The starting design is an antibody Fv that sits on a largely acidic, loop-rich face of a YopX protein domain-containing protein from Bacteroidota. Its structures and every change in binding described here come from a computational model judging predicted interfaces, not from measurement.

Target: MTPRFKVDFNEWLEDDIVLFSQSDVRKDVYGNEHFLTEGLRIEICEIDYDEAGNRDDLWASGYVTVCNIPNFAYVKWCCKIDNKEVKHIGKAAY

Starting design: VH: QVQLVESGGGVVQPGRSLRLSCAASGFTLSEKSMHWVRQAPGKGLEWVAVILRIGIVIYSVDSVKGRFTISRDNSKNTLFLQMNSLRAEDTAVYYCAKSKFYGKRNSYTLVWGQGTTVTVSS VL: QSVLTQPPSVSAAPGQKVTISCSGSSSNIGRNYVSWYQQLPGTAPKLLIYDNNKRASGIPDRFSGSKSGTSTTLGITGLQTGDEADYYCGTYDDSIFGIVFGGGTKLTVL

The predicted pose of the binder on its target:
Amino acid sequence: MTPRFKVDFNEWLEDDIVLFSQSDVRKDVYGNEHFLTEGLRIEICEIDYDEAGNRDDLWASGYVTVCNIPNFAYVKWCCKIDNKEVKHIGKAAY
Amino acid sequence: QVQLVESGGGVVQPGRSLRLSCAASGFTLSEKSMHWVRQAPGKGLEWVAVILRIGIVIYSVDSVKGRFTISRDNSKNTLFLQMNSLRAEDTAVYYCAKSKFYGKRNSYTLVWGQGTTVTVSS
Amino acid sequence: QSVLTQPPSVSAAPGQKVTISCSGSSSNIGRNYVSWYQQLPGTAPKLLIYDNNKRASGIPDRFSGSKSGTSTTLGITGLQTGDEADYYCGTYDDSIFGIVFGGGTKLTVL
């Protein structure tokens, strides 16, 4: 089961890189802790709402990679998103 | 529903400090990028600062660097702007804003609070 | 001295059409998606357009957006007196790692 983690997709900096974690451990959406390593397959999501108050949740798949981007030296881990693709799931069948 | 309510504005003399607060409801503030944007009387919008979900990552406009500090208290779901060494040119309405992602990288679309007024005058 | 350039004002009669331009550079509009905000007198800005040309929920289709190169345009048709407001373009700027706005355009409906 691919672990799923909350992110903010506005932290999408380069072509397909989203900021993920400052530390080597993160809890998934179910509260389970995971040790982060280069290449770990993950899912990332964001719970949000549109202007009318409807759910507008977002989802992407990808893998954990070392960030090493100038101005983000304090962020160790990023997520490299598959195919630069973020999907809306808030209006799907739940 | 998302709501942002700013407070802490007022009239102060140059060189003094103020701390603005923004109480958030309808979402978890620590999960979002949060911004301060200001508007001087009769002028346009000027972005001031952002704190990312990864809260150590902070950017601000050059004119406030070293003087203003954006921060948050996750237990109170509240964003702050500590404004030190205030100048007359800092006089403005200060808006708290939440980023909303619609599916495109670097859009940084904002959802706005109602603003709080800061007046810096001798 | 806004980073993005907008005309300071535009005007037209009720029922007519206006466009509001916004010019930037390769570090902002040229690379990044644009939002448009409406600010009615005495109120906070309100989202009109996101992702260059998508209307926010509840915004009537007489509001439209477009982008070409480093410029973007807000179009408003069927003008109503309630459309009198200031209008701002905004987008991310890669060079400052933050948001830049246009100087604002005051729309007057005569």

Numbering runs sequentially along each chain. Heavy-chain Lys32 and Lys100 pair with acids around target Asp48, heavy-chain Arg53 pairs with target Glu11, and heavy-chain Phe101 lies against target Phe9, Asn10, Trp12, Leu58 and Val86. This design is the first reference, the best so far, on which each step is built and against which it is judged.

The first step makes heavy-chain Lys32→Gln + Lys100→Arg, and predicted binding is much weaker. Both lysines formed salt bridges with target Asp48. Gln32 offers only a hydrogen bond to target Glu46, while Arg100 leaves target Asp48 and Asp56 for Glu51. Abandoning these acids probably accounts for the loss.

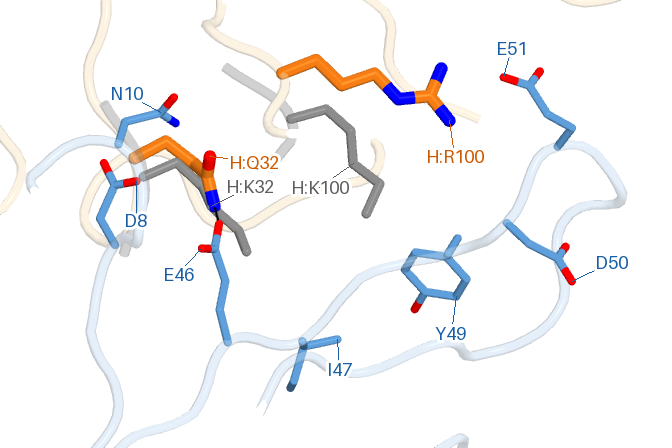
Heavy-chain Lys32→Gln + Lys100→Arg near target Glu46 and Glu51, with old side chains gray, new ones orange and target residues blue. These views use one predicted model apiece and draw its polar contacts as dashes; only those that persist from model to model count as bonds in the text.

Heavy-chain Lys32→Arg + Arg53→Asn + light-chain Ala56→Lys comes out behind in the prediction. Arg32 preserves the lysine's salt bridges, and Lys56 adds one to target Glu51. Asn53, however, gives up the bridge to target Glu11 and hydrogen bonds to the backbone of target Leu19 and Phe20, a plausible cost.

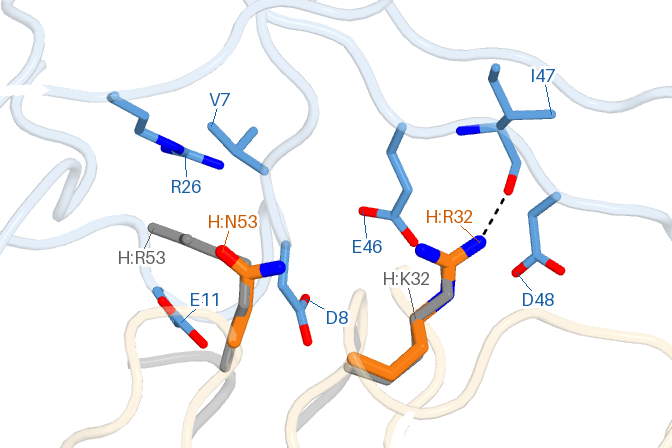
Heavy-chain Arg53→Asn + Lys32→Arg with target Glu11, Glu46 and Asp48.

With heavy-chain Ser33→Arg + Arg53→Asn + Gly55→Gln, predicted affinity falls. Asn53 sheds the same contacts, Arg33 loses serine's side-chain hydrogen bond to target Asp8, and position 55 still only grazes target Gln22. Nothing appears to replace the lost polar contacts.

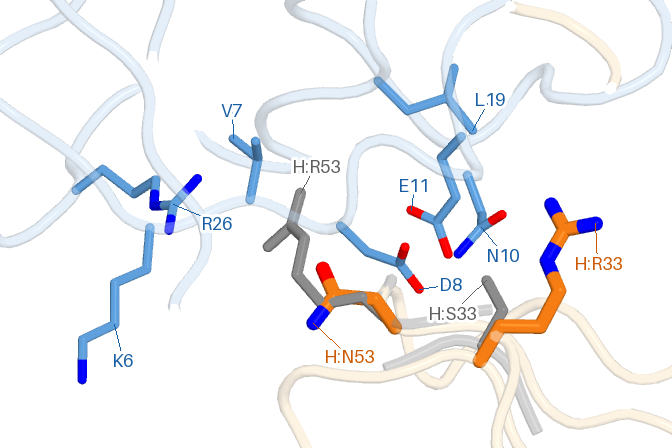
Heavy-chain Arg53→Asn + Ser33→Arg beside target Asp8 and Glu11.

Heavy-chain Phe101→Tyr + Arg105→Phe gives weaker predicted binding. Tyr101 loses phenylalanine's contact with target Trp12, perhaps because its hydroxyl suits this mostly nonpolar patch poorly. Phe105 still lies against target Trp12 and Glu14, but its ring cannot donate arginine's hydrogen bond to the backbone of target Leu13.

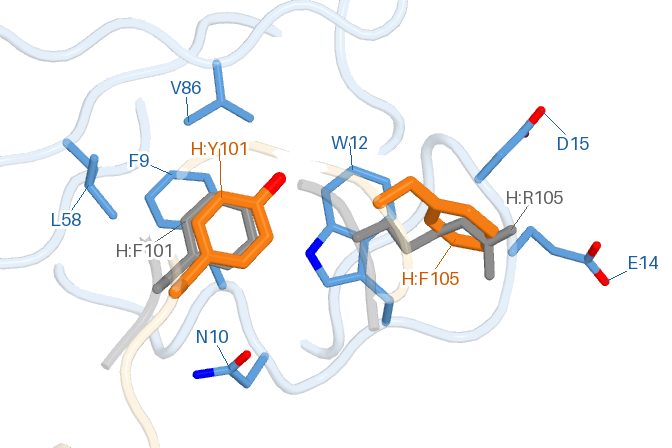
Heavy-chain Phe101→Tyr + Arg105→Phe among target Phe9, Trp12 and Glu14.

After heavy-chain Lys32→Arg + Arg53→Ile + Phe101→Gln, predicted affinity falls sharply. Arg32 retains both salt bridges, but Ile53 has no charge to offer target Glu11. Gln101 bonds to the backbone of target Phe9 while losing target Trp12 and Val86, probably a poor exchange for aromatic packing.

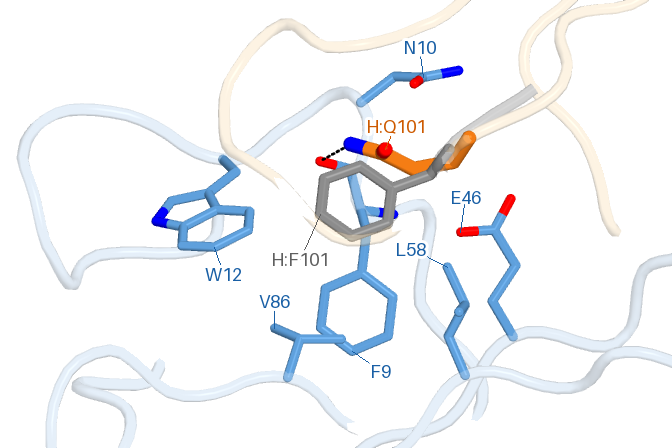
Heavy-chain Phe101→Gln with target Phe9, Trp12, Leu58 and Val86.

The step to heavy-chain Lys32→Arg + Arg105→Glu comes out far behind in the prediction. Arg32 keeps its acidic partners but loses the bond to the backbone of target Ile47. Glu105 hydrogen-bonds to target Trp12 yet leaves target Leu13 and Glu14, suggesting that negative charge is unwelcome beside that glutamate.

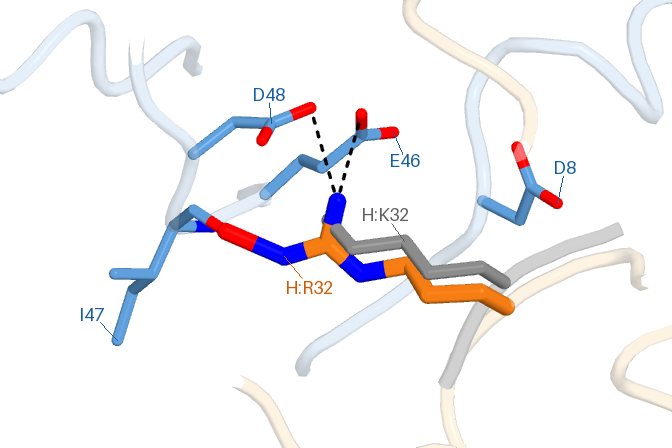
Heavy-chain Lys32→Arg near target Glu46, Ile47 and Asp48.

Heavy-chain Arg105→Lys + light-chain Ala56→Tyr leaves predicted binding about the same, so the starting design remains the reference. Lys105 keeps the positive charge and rests along target Trp12, Leu13 and Glu14, apparently a fair substitute even without arginine's hydrogen bond. Tyr56 contacts target Glu51, as alanine did.

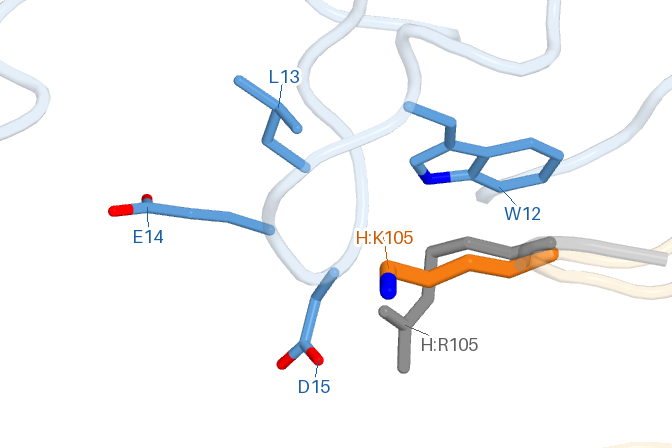
Heavy-chain Arg105→Lys alongside target Trp12, Leu13 and Glu14.

For heavy-chain Arg53→His + Tyr102→Lys + Arg105→Val, predicted binding is far weaker. His53 trades the salt bridge with target Glu11 for a hydrogen bond, and Lys102 makes the opposite trade at target Glu51. The short Val105 retains only target Trp12. Removing two arginines from this acidic interface may outweigh the new bridge.

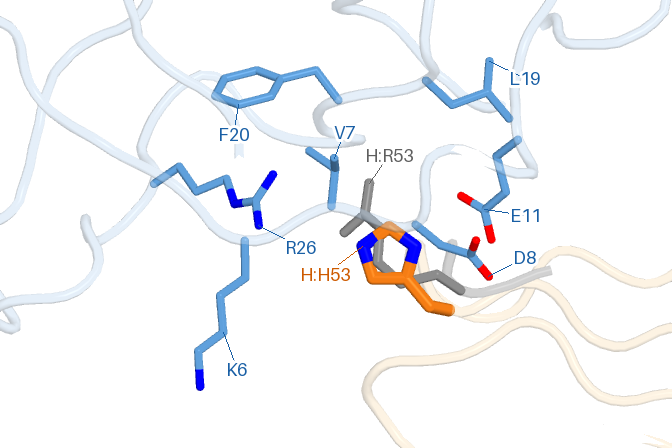
Heavy-chain Arg53→His with target Val7, Asp8 and Glu11.

Heavy-chain Arg53→Ser + Val57→Pro + Lys104→Arg comes out ahead in the prediction and becomes the reference. Ser53 lacks arginine's reach but hydrogen-bonds to target Glu11, as heavy-chain Ser33 now does. Pro57 gives up valine's contact with target Phe72, and position 104 has no lasting contact before or after. Light-chain Arg31 gains a salt bridge to target Glu14, and light-chain Tyr92 meets target Leu13. The benefit may be indirect, and no single edit can be credited.

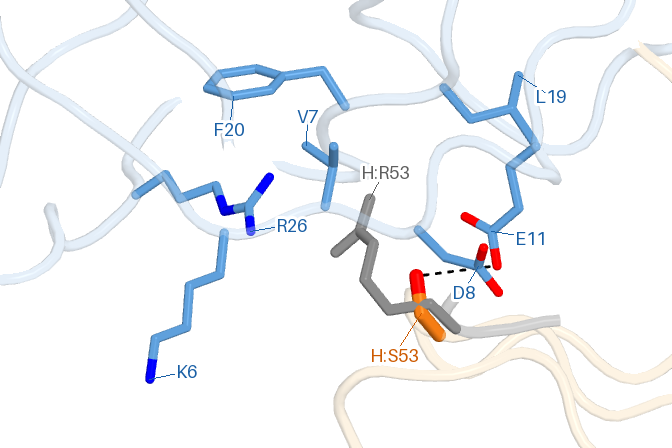
Heavy-chain Arg53→Ser near target Glu11, Leu19 and Phe20.

On this reference, heavy-chain Ser99→Arg + Arg105→Gln + light-chain Ala56→Ser lowers predicted affinity. Arg99 adds a salt bridge to target Asp8, Gln105 loses target Glu14, and position 56 stays peripheral. The antibody also shifts, parting heavy-chain Phe101 from target Trp12 and breaking the bridge from heavy-chain Lys100 to target Asp48, which may cost more than the new pair returns.

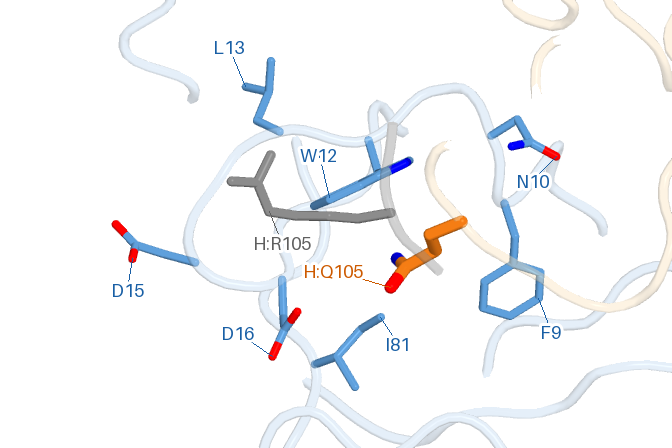
Heavy-chain Arg105→Gln beside target Trp12 and Leu13.

With heavy-chain Ser53→Gly + Ser99→Ala, predicted binding is much weaker. Each edit removes a hydroxyl and its hydrogen bond, to target Glu11 and Asn10 respectively, and Ala99 scarcely reaches that asparagine. Lost bonding and lost packing could both contribute.

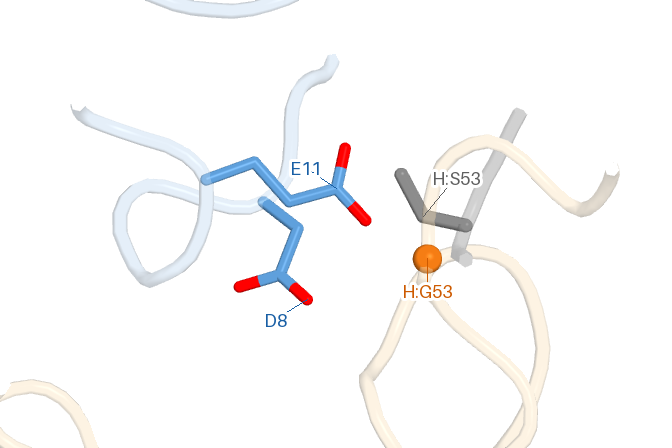
Heavy-chain Ser53→Gly with target Asp8 and Glu11.

Heavy-chain Ser53→Glu + Lys100→Arg + light-chain Ala56→Ser lands far behind in the prediction. Glu53 pairs with target Arg26 but probably repels target Glu11, serine's former partner. Arg100 again leaves target Asp48 for Glu51, while Ser56, like alanine, only brushes the target.

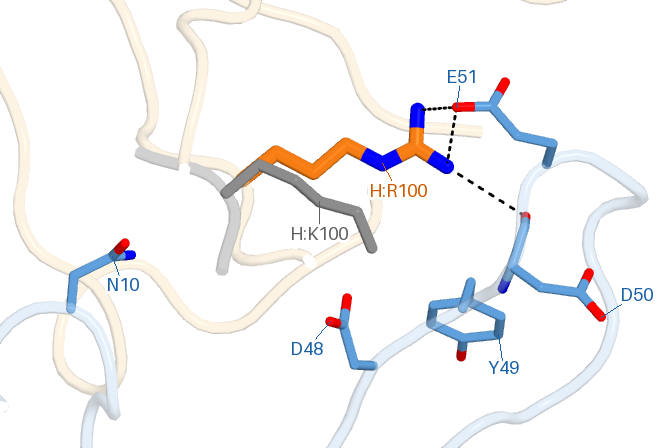
Heavy-chain Lys100→Arg near target Asp48 and Glu51.

Heavy-chain Ser99→Leu is made alone, and predicted affinity rises, so the edit is carried forward. Leucine gives up serine's side-chain hydrogen bond but still lies against target Asn10. The hydroxyl is evidently dispensable, and a larger nonpolar group may fill the space better. Heavy-chain Arg105 also gains a bond to the backbone of target Trp12.

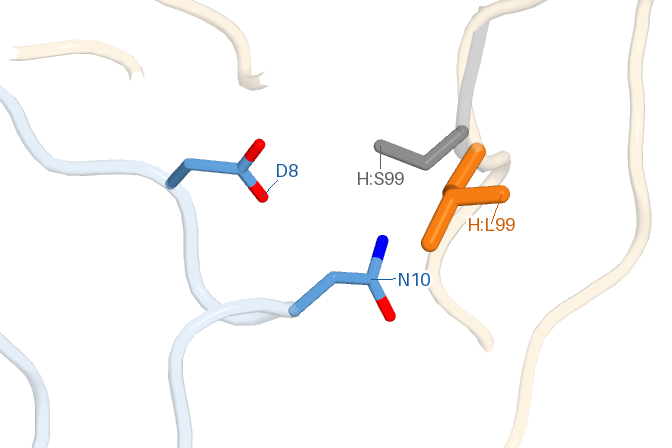
Heavy-chain Ser99→Leu beside target Asp8 and Asn10.

Adding heavy-chain Ile54→Leu + Tyr102→Arg makes predicted binding stronger, and both edits join the reference. Leu54 keeps target Val75 and exchanges target Gln22 for Phe20 and Ser21. Arg102 forms a salt bridge with target Glu51, which tyrosine by now only skimmed. Better nonpolar fit, charge pairing or both may be responsible.

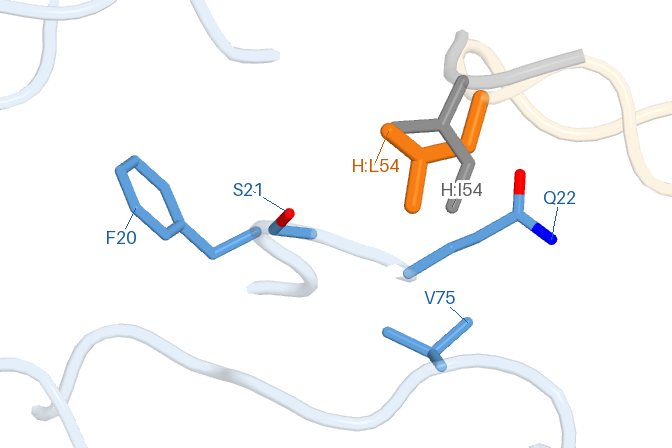
Heavy-chain Ile54→Leu among target Phe20, Ser21, Gln22 and Val75.

Under heavy-chain Ile58→Leu, predicted affinity is essentially unchanged, and the reference stands. Both isomers rest against target Phe72, which seems indifferent to where the side chain branches.

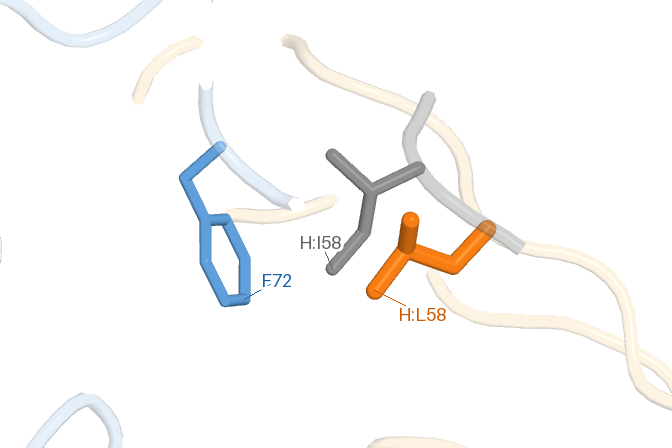
Heavy-chain Ile58→Leu with target Phe72.

Heavy-chain Arg102→Lys + Tyr108→Met comes out behind in the prediction and is not kept. Lys102 retains the charge but not the salt bridge to target Glu51, and Met108 loses tyrosine's faint contact with target Asn10. Lysine did form that bridge in an earlier design, so any advantage of arginine's reach probably depends on its surroundings.

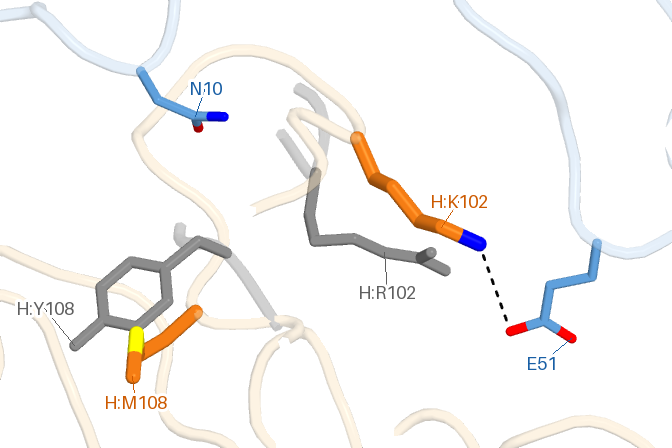
Heavy-chain Arg102→Lys + Tyr108→Met near target Glu51 and Asn10.

The best design overall carries heavy-chain Arg53→Ser + Ile54→Leu + Val57→Pro + Ser99→Leu + Tyr102→Arg + Lys104→Arg. Its predicted binding is far stronger than that of the starting design, and its interface is modelled with confidence.

Final design: VH: QVQLVESGGGVVQPGRSLRLSCAASGFTLSEKSMHWVRQAPGKGLEWVAVILSLGIPIYSVDSVKGRFTISRDNSKNTLFLQMNSLRAEDTAVYYCAKLKFRGRRNSYTLVWGQGTTVTVSS VL: QSVLTQPPSVSAAPGQKVTISCSGSSSNIGRNYVSWYQQLPGTAPKLLIYDNNKRASGIPDRFSGSKSGTSTTLGITGLQTGDEADYYCGTYDDSIFGIVFGGGTKLTVL

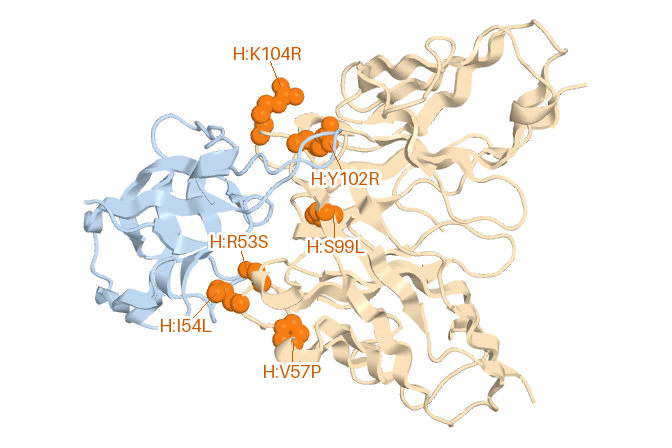
The final complex, with the target pale blue, the binder pale orange and side chains that differ from the start as orange spheres.

The predictions favor positive side chains placed to meet particular acids: heavy-chain Lys32 at target Glu46, heavy-chain Lys100 at target Asp48, heavy-chain Arg102 at target Glu51, and arginine or lysine at heavy-chain 105, with light-chain Arg31, near target Glu14. They also favor nonpolar packing from the heavy chain, with Phe101 on the patch around target Trp12, Leu99 against target Asn10, Leu54 by target Phe20 and Val75, and isoleucine or leucine at 58 on target Phe72. Small hydroxyl side chains at heavy-chain 33 and 53 suit target Asp8 and Glu11.

Designs fare worse in the prediction when the heavy chain has an acid at 53 or 105, no positive charge at 105, arginine at 100, or a more polar replacement for Phe101. Those edits all came with others, so the cautions are inferences, and only Leu99 has a predicted benefit shown in isolation.